Substitutions in a nanobody directed at a Methanosphaera UPF0305 protein

A tyrosine, offering both an aromatic ring and a hydroxyl group, projects from a helix of the UPF0305 protein AW729_06675 from an unclassified Methanosphaera. It belongs to the site approached here by a 118-residue nanobody. All structures and binding effects below are inferred by computation, not measured.

Target sequence, possibly a single domain: MLTEGNLTYDQLKEILQEKADEIKLDDLYELSYLFNDDVKYLPDKYGEDYRKSIVQLMIKRYNLLKNDKKSYPGLVDKDEIAKINELLNREFEDKILNKFNIIIIYTGYFLKEPIHPSSSVFAGLKSISYDGENYYCPIKKHHVENENAICKYCIAKEV

Starting nanobody: EVQLVESGGGLVQPGGSLRLSCTASGMKYTPLEMGWYRQAPGNQRELAATITIDGDINYADSVKGRFTISRDKNTVYLQMNSLKPEDTAVYYCHLARLNGYGFLLFYWGQGTQVTVSS

This is the structural model for those sequences.
Amino acid sequence: MLTEGNLTYDQLKEILQEKADEIKLDDLYELSYLFNDDVKYLPDKYGEDYRKSIVQLMIKRYNLLKNDKKSYPGLVDKDEIAKINELLNREFEDKILNKFNIIIIYTGYFLKEPIHPSSSVFAGLKSISYDGENYYCPIKKHHVENENAICKYCIAKEV
Amino acid sequence: EVQLVESGGGLVQPGGSLRLSCTASGMKYTPLEMGWYRQAPGNQRELAATITIDGDINYADSVKGRFTISRDKNTVYLQMNSLKPEDTAVYYCHLARLNGYGFLLFYWGQGTQVTVSS
């Protein structure tokens, strides 16, 4: 639980790094359990490549967080602290993601990237786009009614 | 647990029509995409038609103009007109949904047999 007063981005990064040190090799293997579906007959970019790219990106970002030595000036805004605490206290159905919430926070507040890979191809052959200022996600509008979706913590805007 | 229930298959003469339906259950929110794949004996399973939650439709070239896909929330329909013997296949209902995190998961029905024969 983060304090709502006078939290710096450097302090937030250290807190995320401490939580990342609690993640073990077995936890990384459990990421594959996010995918309990049947992709046998699908084109690879909808099936196996999609799944692999998501898992690989989460692991890449985990390593970036652990090794991040950059300085991040400034205070975390009060409203952002509340939003971060909401995610940290969230109980996802797939318990492994409760350990990886820190990656979502790191992605949005430090890397400033969309949660999904830019290479992801969604239904209707749509992908995340970037106009030089903002990212746009073609599926985010379909998650606004899903109270459990991580999309509300993603920096990408609705299309 | 996601479940797909297909109906509407059967035996029909060339030039005839059939209407397939498939209802998905076991998920809280509407799937991102639903559709139909088909598999003729000895062949690979192939796309016939898909429709997204936004209404984007994709047909295989072999069925364009003869098949019409439509959707009402968790139920997808395939109206098959001017059926030909080469349309004979098992037709599998398919869906893609987002899990609670926004990741795509893919599911299949058990299949329904369509036979076009004199």

Numbering is sequential along each chain, not by an antibody scheme. Each variant is built on and compared with the baseline, the best design so far. Residues are the binder's unless assigned to the target.

1. Note on H94M, Y101V and F106Y: predicted binding falls sharply. Originally, framework His94 and CDR3 Phe106 share target Leu42, while CDR3 Tyr101 lies against target Phe92, Leu97 and Ile150. Valine may be too small for that greasy patch, but the variant yields no reliable pose to examine.

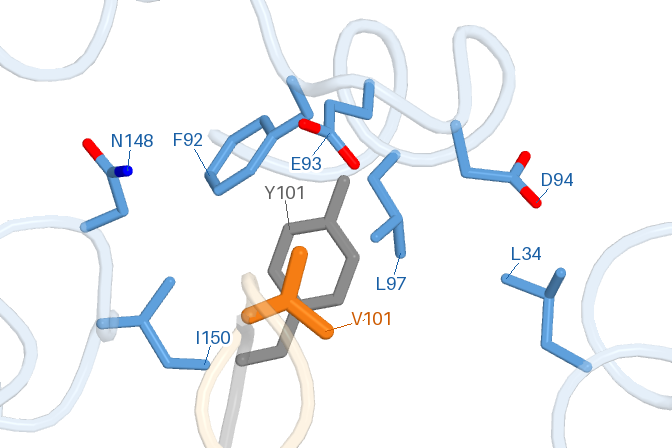
Y101V near target Phe92, Leu97 and Ile150, with the old side chain gray, the new one orange and target residues blue. The close-ups each come from a single predicted structure, whose polar contacts are dashed; a bond that most other predictions lack is treated as absent in the text.

2. The D54Y, G100S variant shows poorer predicted binding. In CDR2, Asp54 forms salt bridges with target Lys126 and Lys141 and a hydrogen bond with target His142; neutral tyrosine offers only packing. CDR3 Ser100 adds contact with target Phe92, apparently too little to compensate.

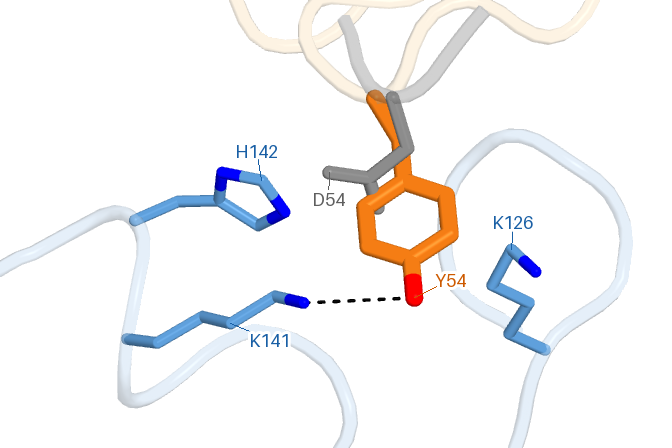
D54Y beside target Lys126, Lys141 and His142.

3. The binder with Y29L and L98F should bind more avidly than the baseline. In CDR1, Leu29 gives up tyrosine's hydrogen bond to the target Glu145 backbone but reaches target His143 and Ala149. CDR3 Phe98 trades target Ile139 for His116 and Cys151, keeping His143. Either may improve the fit around these histidines, and both are carried forward.

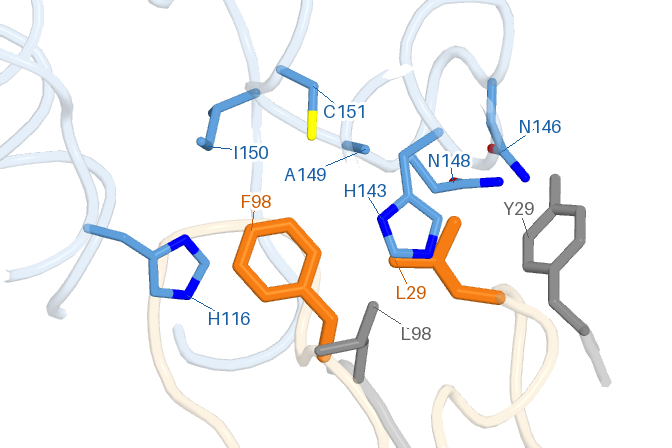
L98F and Y29L among target His116, His143, Asn146 and Ala149.

4. Computationally, the binder carrying L32F and Y101F compares very unfavorably with the baseline. Phe101 keeps its hydrophobic neighbors but lacks the hydroxyl that bonded to the target backbone. CDR1 Phe32 loses target His143, as does nearby Leu29, suggesting that the bulkier ring disturbs this loop.

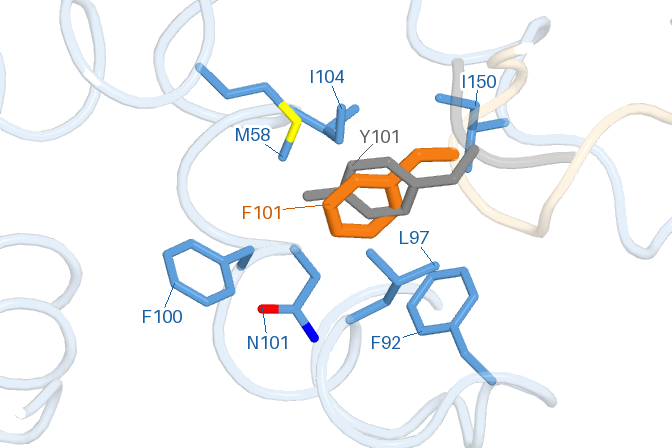
Y101F among target Met58, Phe92, Leu97, Phe100 and Ile104.

5. Adding E33R and L104F should make little difference to binding. Arg33 rests on target Ala123, which glutamate only grazed. CDR3 Phe104 adds target Phe122 and Ile139 but loses leucine's backbone hydrogen bond to target Tyr50. Gains and losses may cancel, and the baseline stands.

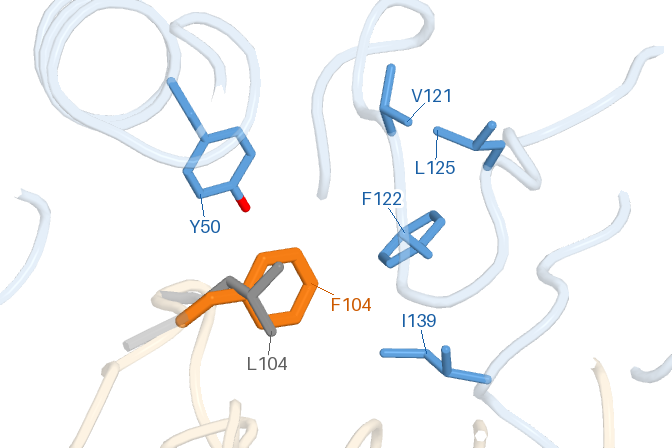
L104F beside target Tyr50, Phe122 and Ile139.

6. Note on D54E, F98I and Y101A: predicted binding drops steeply. No dependable pose emerges. The substitutions lengthen the acid that paired with target Lys141 and remove two rings; alanine in particular seems unlikely to fill the pocket lined by target Met58, Phe92 and Ile104.

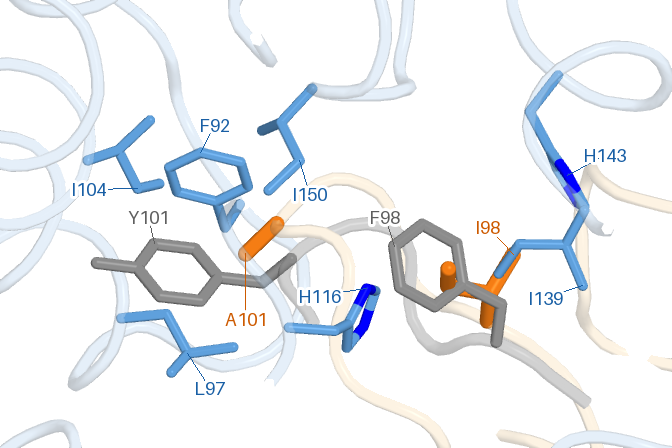
Y101A and F98I near target Phe92, Leu97, His116 and His143.

7. The D54G, G102L, L105R variant shows poorer modelled binding. CDR3 Leu102 adds packing against target Ile54 and Met58, and Arg105 exchanges target Phe35 for salt bridges with target Asp38 and Asp94. Gly54, however, forfeits the bonds to target Lys141 and His142, which may outweigh those gains.

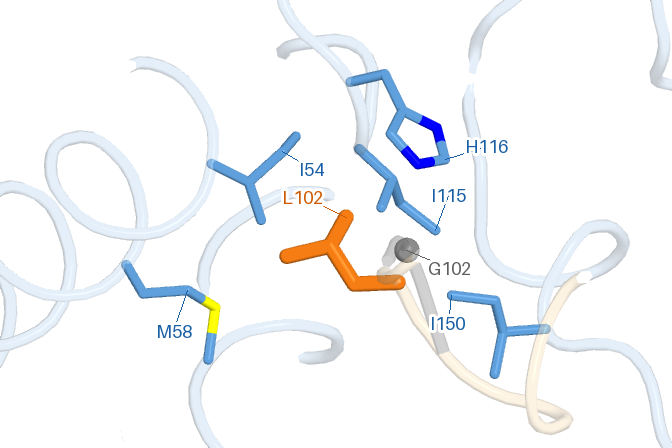
G102L among target Ile54, Met58, Ile115 and His116.

8. The binder with L29V and Y107G should bind far less avidly than the baseline. The shorter Val29 keeps target Asn146 but loses His143 and Ala149, and neighboring Lys28 loses contacts too. CDR3 Gly107 abandons tyrosine's contact with target Asn36. Either loss of bulk could be responsible.

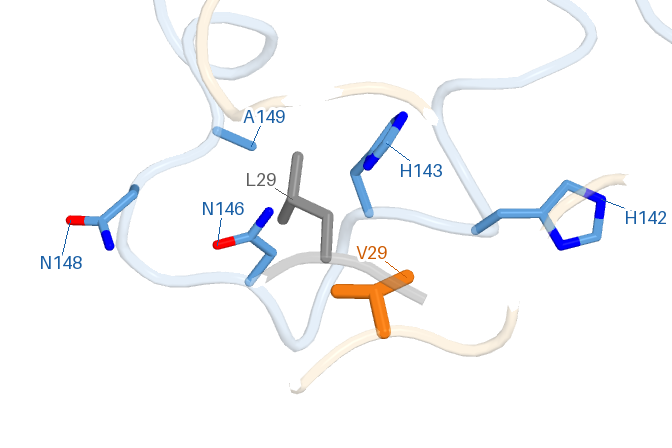
L29V near target His143, Asn146 and Ala149.

9. Computationally, the binder carrying L29N and D54T fares much worse than the baseline. Asn29, close to leucine in size but polar, retains only target Asn146. Thr54 touches target His142 without aspartate's hydrogen bond or its salt bridge to target Lys141, so both loops probably suffer.

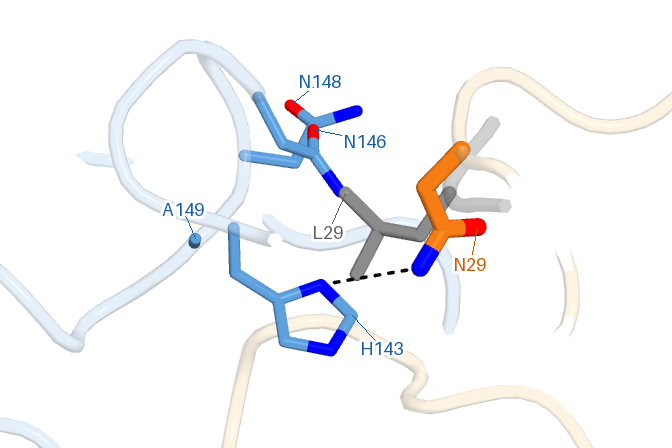
L29N near target His143, Asn146 and Ala149.

10. Adding L32I and Y101F should make binding tighter. Ile32 keeps target Ile139 and exchanges His143 for Ala123, while Phe101 occupies the hydrophobic pocket without tyrosine's hydrogen bonds. This variant differs from variant 4 only at position 32, so isoleucine suits that spot much better than phenylalanine in the model. Both substitutions join the baseline.

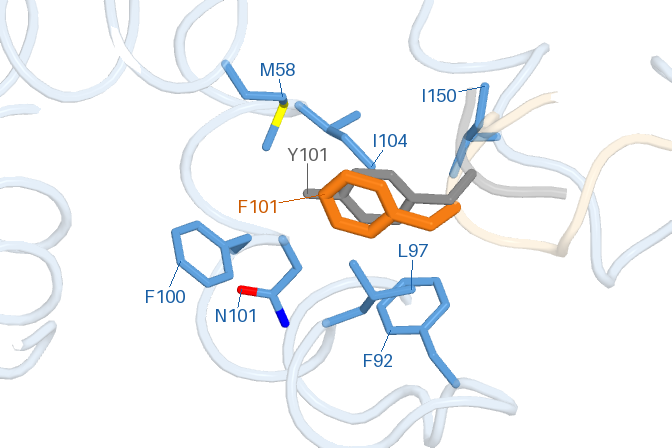
Y101F surrounded by target Met58, Phe92, Leu97, Phe100 and Ile104.

11. Note on I53E and R97E: predicted binding goes down markedly. CDR2 Glu53 still touches target His142 and adds a hydrogen bond to target His143. In CDR3, charge reversal at position 97 removes the salt bridge to target Glu93, plausibly the greater effect.

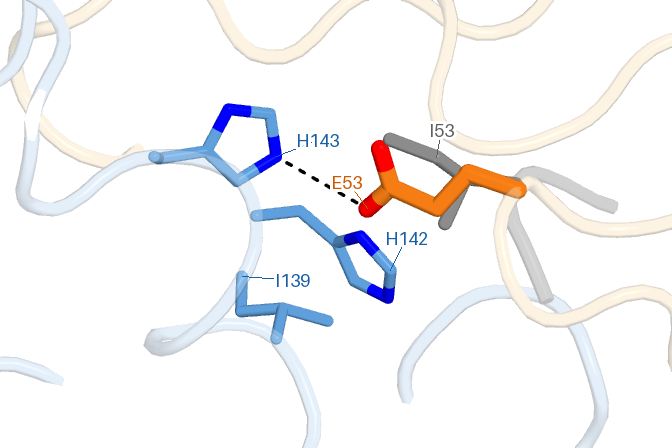
I53E beside target His142 and His143.

12. The L29H, I53V, L104I variant shows much poorer predicted binding. His29 hydrogen-bonds to target Asn146 but loses leucine's packing on target His143 and Ala149. Val53 preserves contact with target His142, while Ile104 gains target Phe122 and loses the backbone bond to target Tyr50. The costs cannot be separated.

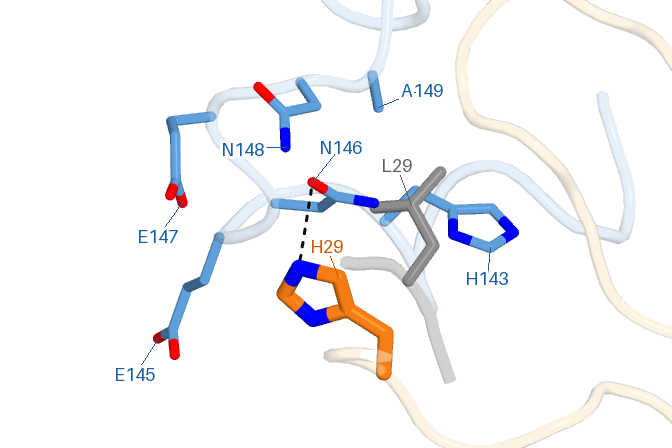
L29H near target His143, Asn146 and Ala149.

13. The binder with N99F and G102E should bind far less avidly than the baseline. No credible pose is available to explain why. In the baseline, Asn99 merely brushes the target and Gly102 bonds through its backbone to target His116; a glutamate there might bury charge against hydrophobic residues.

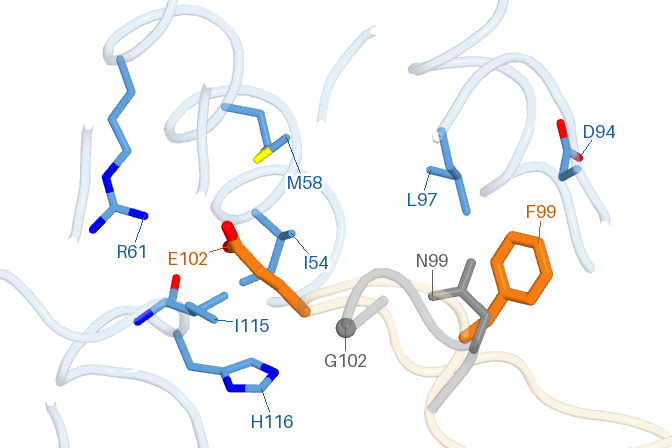
G102E and N99F near target Ile54, Met58, Asp94 and His116.

14. Computationally, the binder carrying L29S, G102F and F106W falls far below the baseline. Phe102 gains extensive packing, including target Ile54, Met58 and Ile115. Yet little Ser29 loses nearly all of leucine's contacts, and Trp106, although larger than phenylalanine, loses target Tyr46 and Gly47. Added hydrophobic bulk does not rescue this combination.

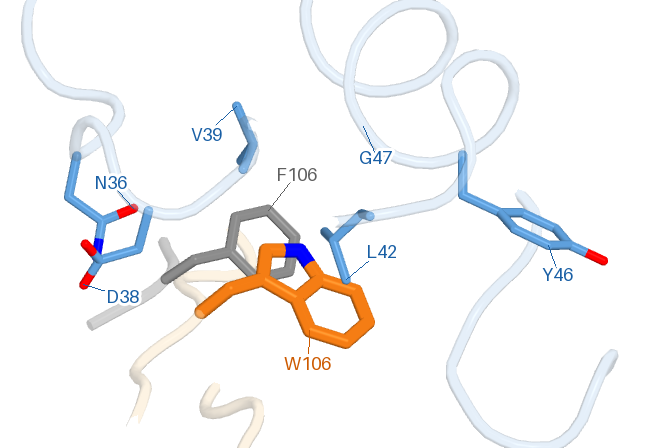
F106W near target Val39, Leu42, Tyr46 and Gly47.

15. Adding G100A and G102R should make binding much weaker. The variant cannot be placed with confidence. Gly100 skims the target around Phe92 and Gly102 bonds to target His116; a long, charged arginine may fit poorly in this stretch of CDR3.

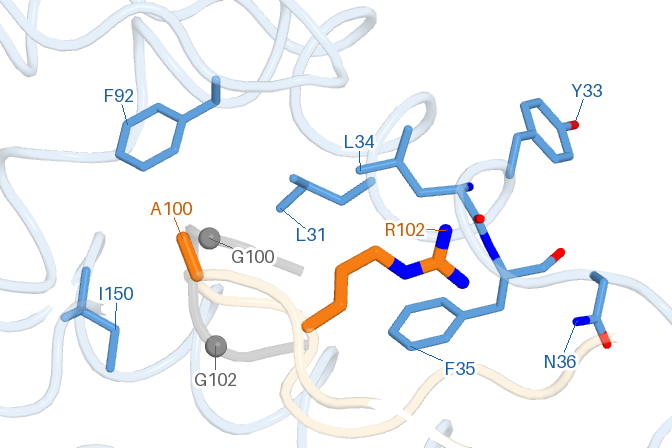
G102R and G100A, laid onto the earlier design's pose, near target Leu34, Phe35, Phe92 and Ile150.

16. Note on D54E and Y107L: predicted binding declines greatly. Glu54 keeps the salt bridges to target Lys126 and Lys141 but loses the hydrogen bond to target His142. Leu107 drops a faint contact with target Asn36, and flanking Phe106 and Trp108 lose contacts. These modest changes only partly explain so large a decline.

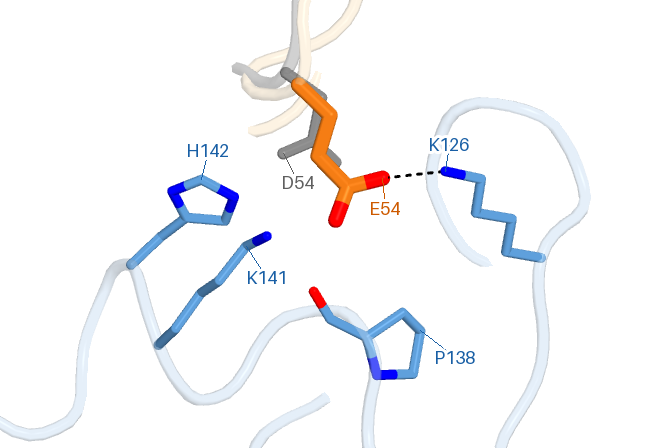
D54E beside target Lys126, Lys141 and His142.

17. The E33L, G100D, L104Q variant shows better predicted binding. Gln104 keeps the backbone bond to target Tyr50, packs on target Phe122 and adds hydrogen bonds to the target backbone at Val121 and Ala123, a plausible source of the gain. Leu33 keeps target Ala123 but loses Tyr46. Asp100 makes firmer contact than glycine, touching target Phe92 and bonding to the backbone of target Glu93 despite their like charges. All three are carried forward.

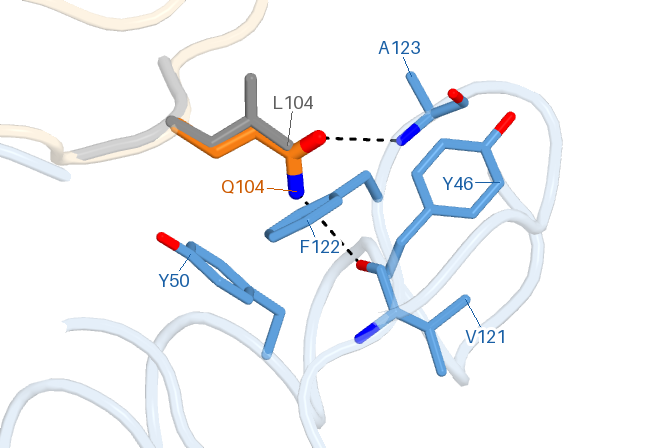
L104Q among target Tyr50, Val121, Phe122 and Ala123.

18. The binder with N99S and L105A should bind about as avidly as the baseline. Ser99, like asparagine, makes only glancing contact, and Ala105 gives up leucine's packing on target Phe35. Both side chains appear peripheral, and neither substitution is kept.

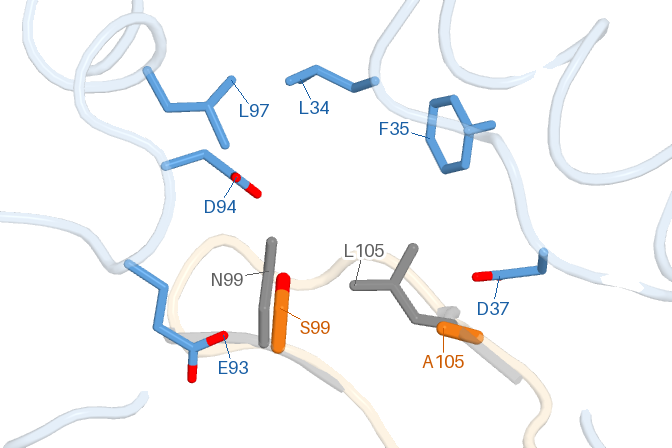
L105A and N99S near target Phe35, Asp37 and Glu93.

The best design is variant 17, which combines Y29L, L32I, E33L, L98F, G100D, Y101F and L104Q. It is predicted to bind far better than the starting nanobody, with moderate confidence in the modelled interface.

Final nanobody: EVQLVESGGGLVQPGGSLRLSCTASGMKLTPILMGWYRQAPGNQRELAATITIDGDINYADSVKGRFTISRDKNTVYLQMNSLKPEDTAVYYCHLARFNDFGFQLFYWGQGTQVTVSS

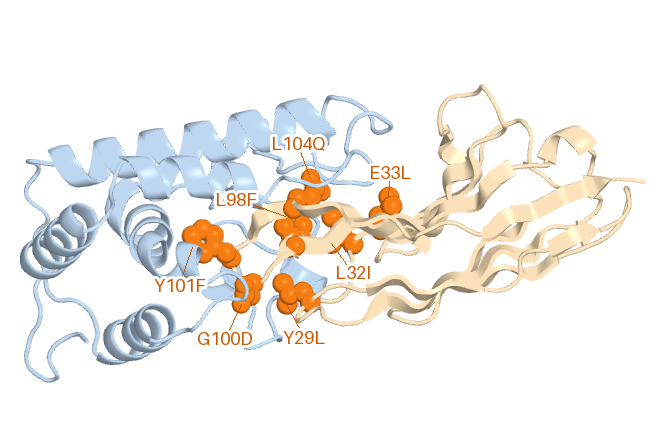
The final complex, with the target pale blue, the binder pale orange and side chains that differ from the start as orange spheres.

The predictions favor an interface centered on CDR3, although substitutions made together leave individual contributions uncertain. An aromatic ring at 101 fills the pocket of target Met58, Phe92, Leu97, Phe100 and Ile104. Phe103 covers target Phe35 and Ile54, Phe98 meets target His116, and Phe106 joins framework Trp108 around target Leu42. Glutamine at 104 supplies an amide for the target backbone beside Tyr50, and Arg97 pairs with target Glu93. In the other loops, the models favor leucine at 29, isoleucine at 32 and aspartate at 54, facing target Lys126, Lys141 and His142.

The predictions argue against small side chains at 101, phenylalanine at 32, small or polar residues at 29, an acid at 97, and replacing Asp54, Gly102 or Tyr107. Positions 99 and 105 appear to tolerate smaller residues.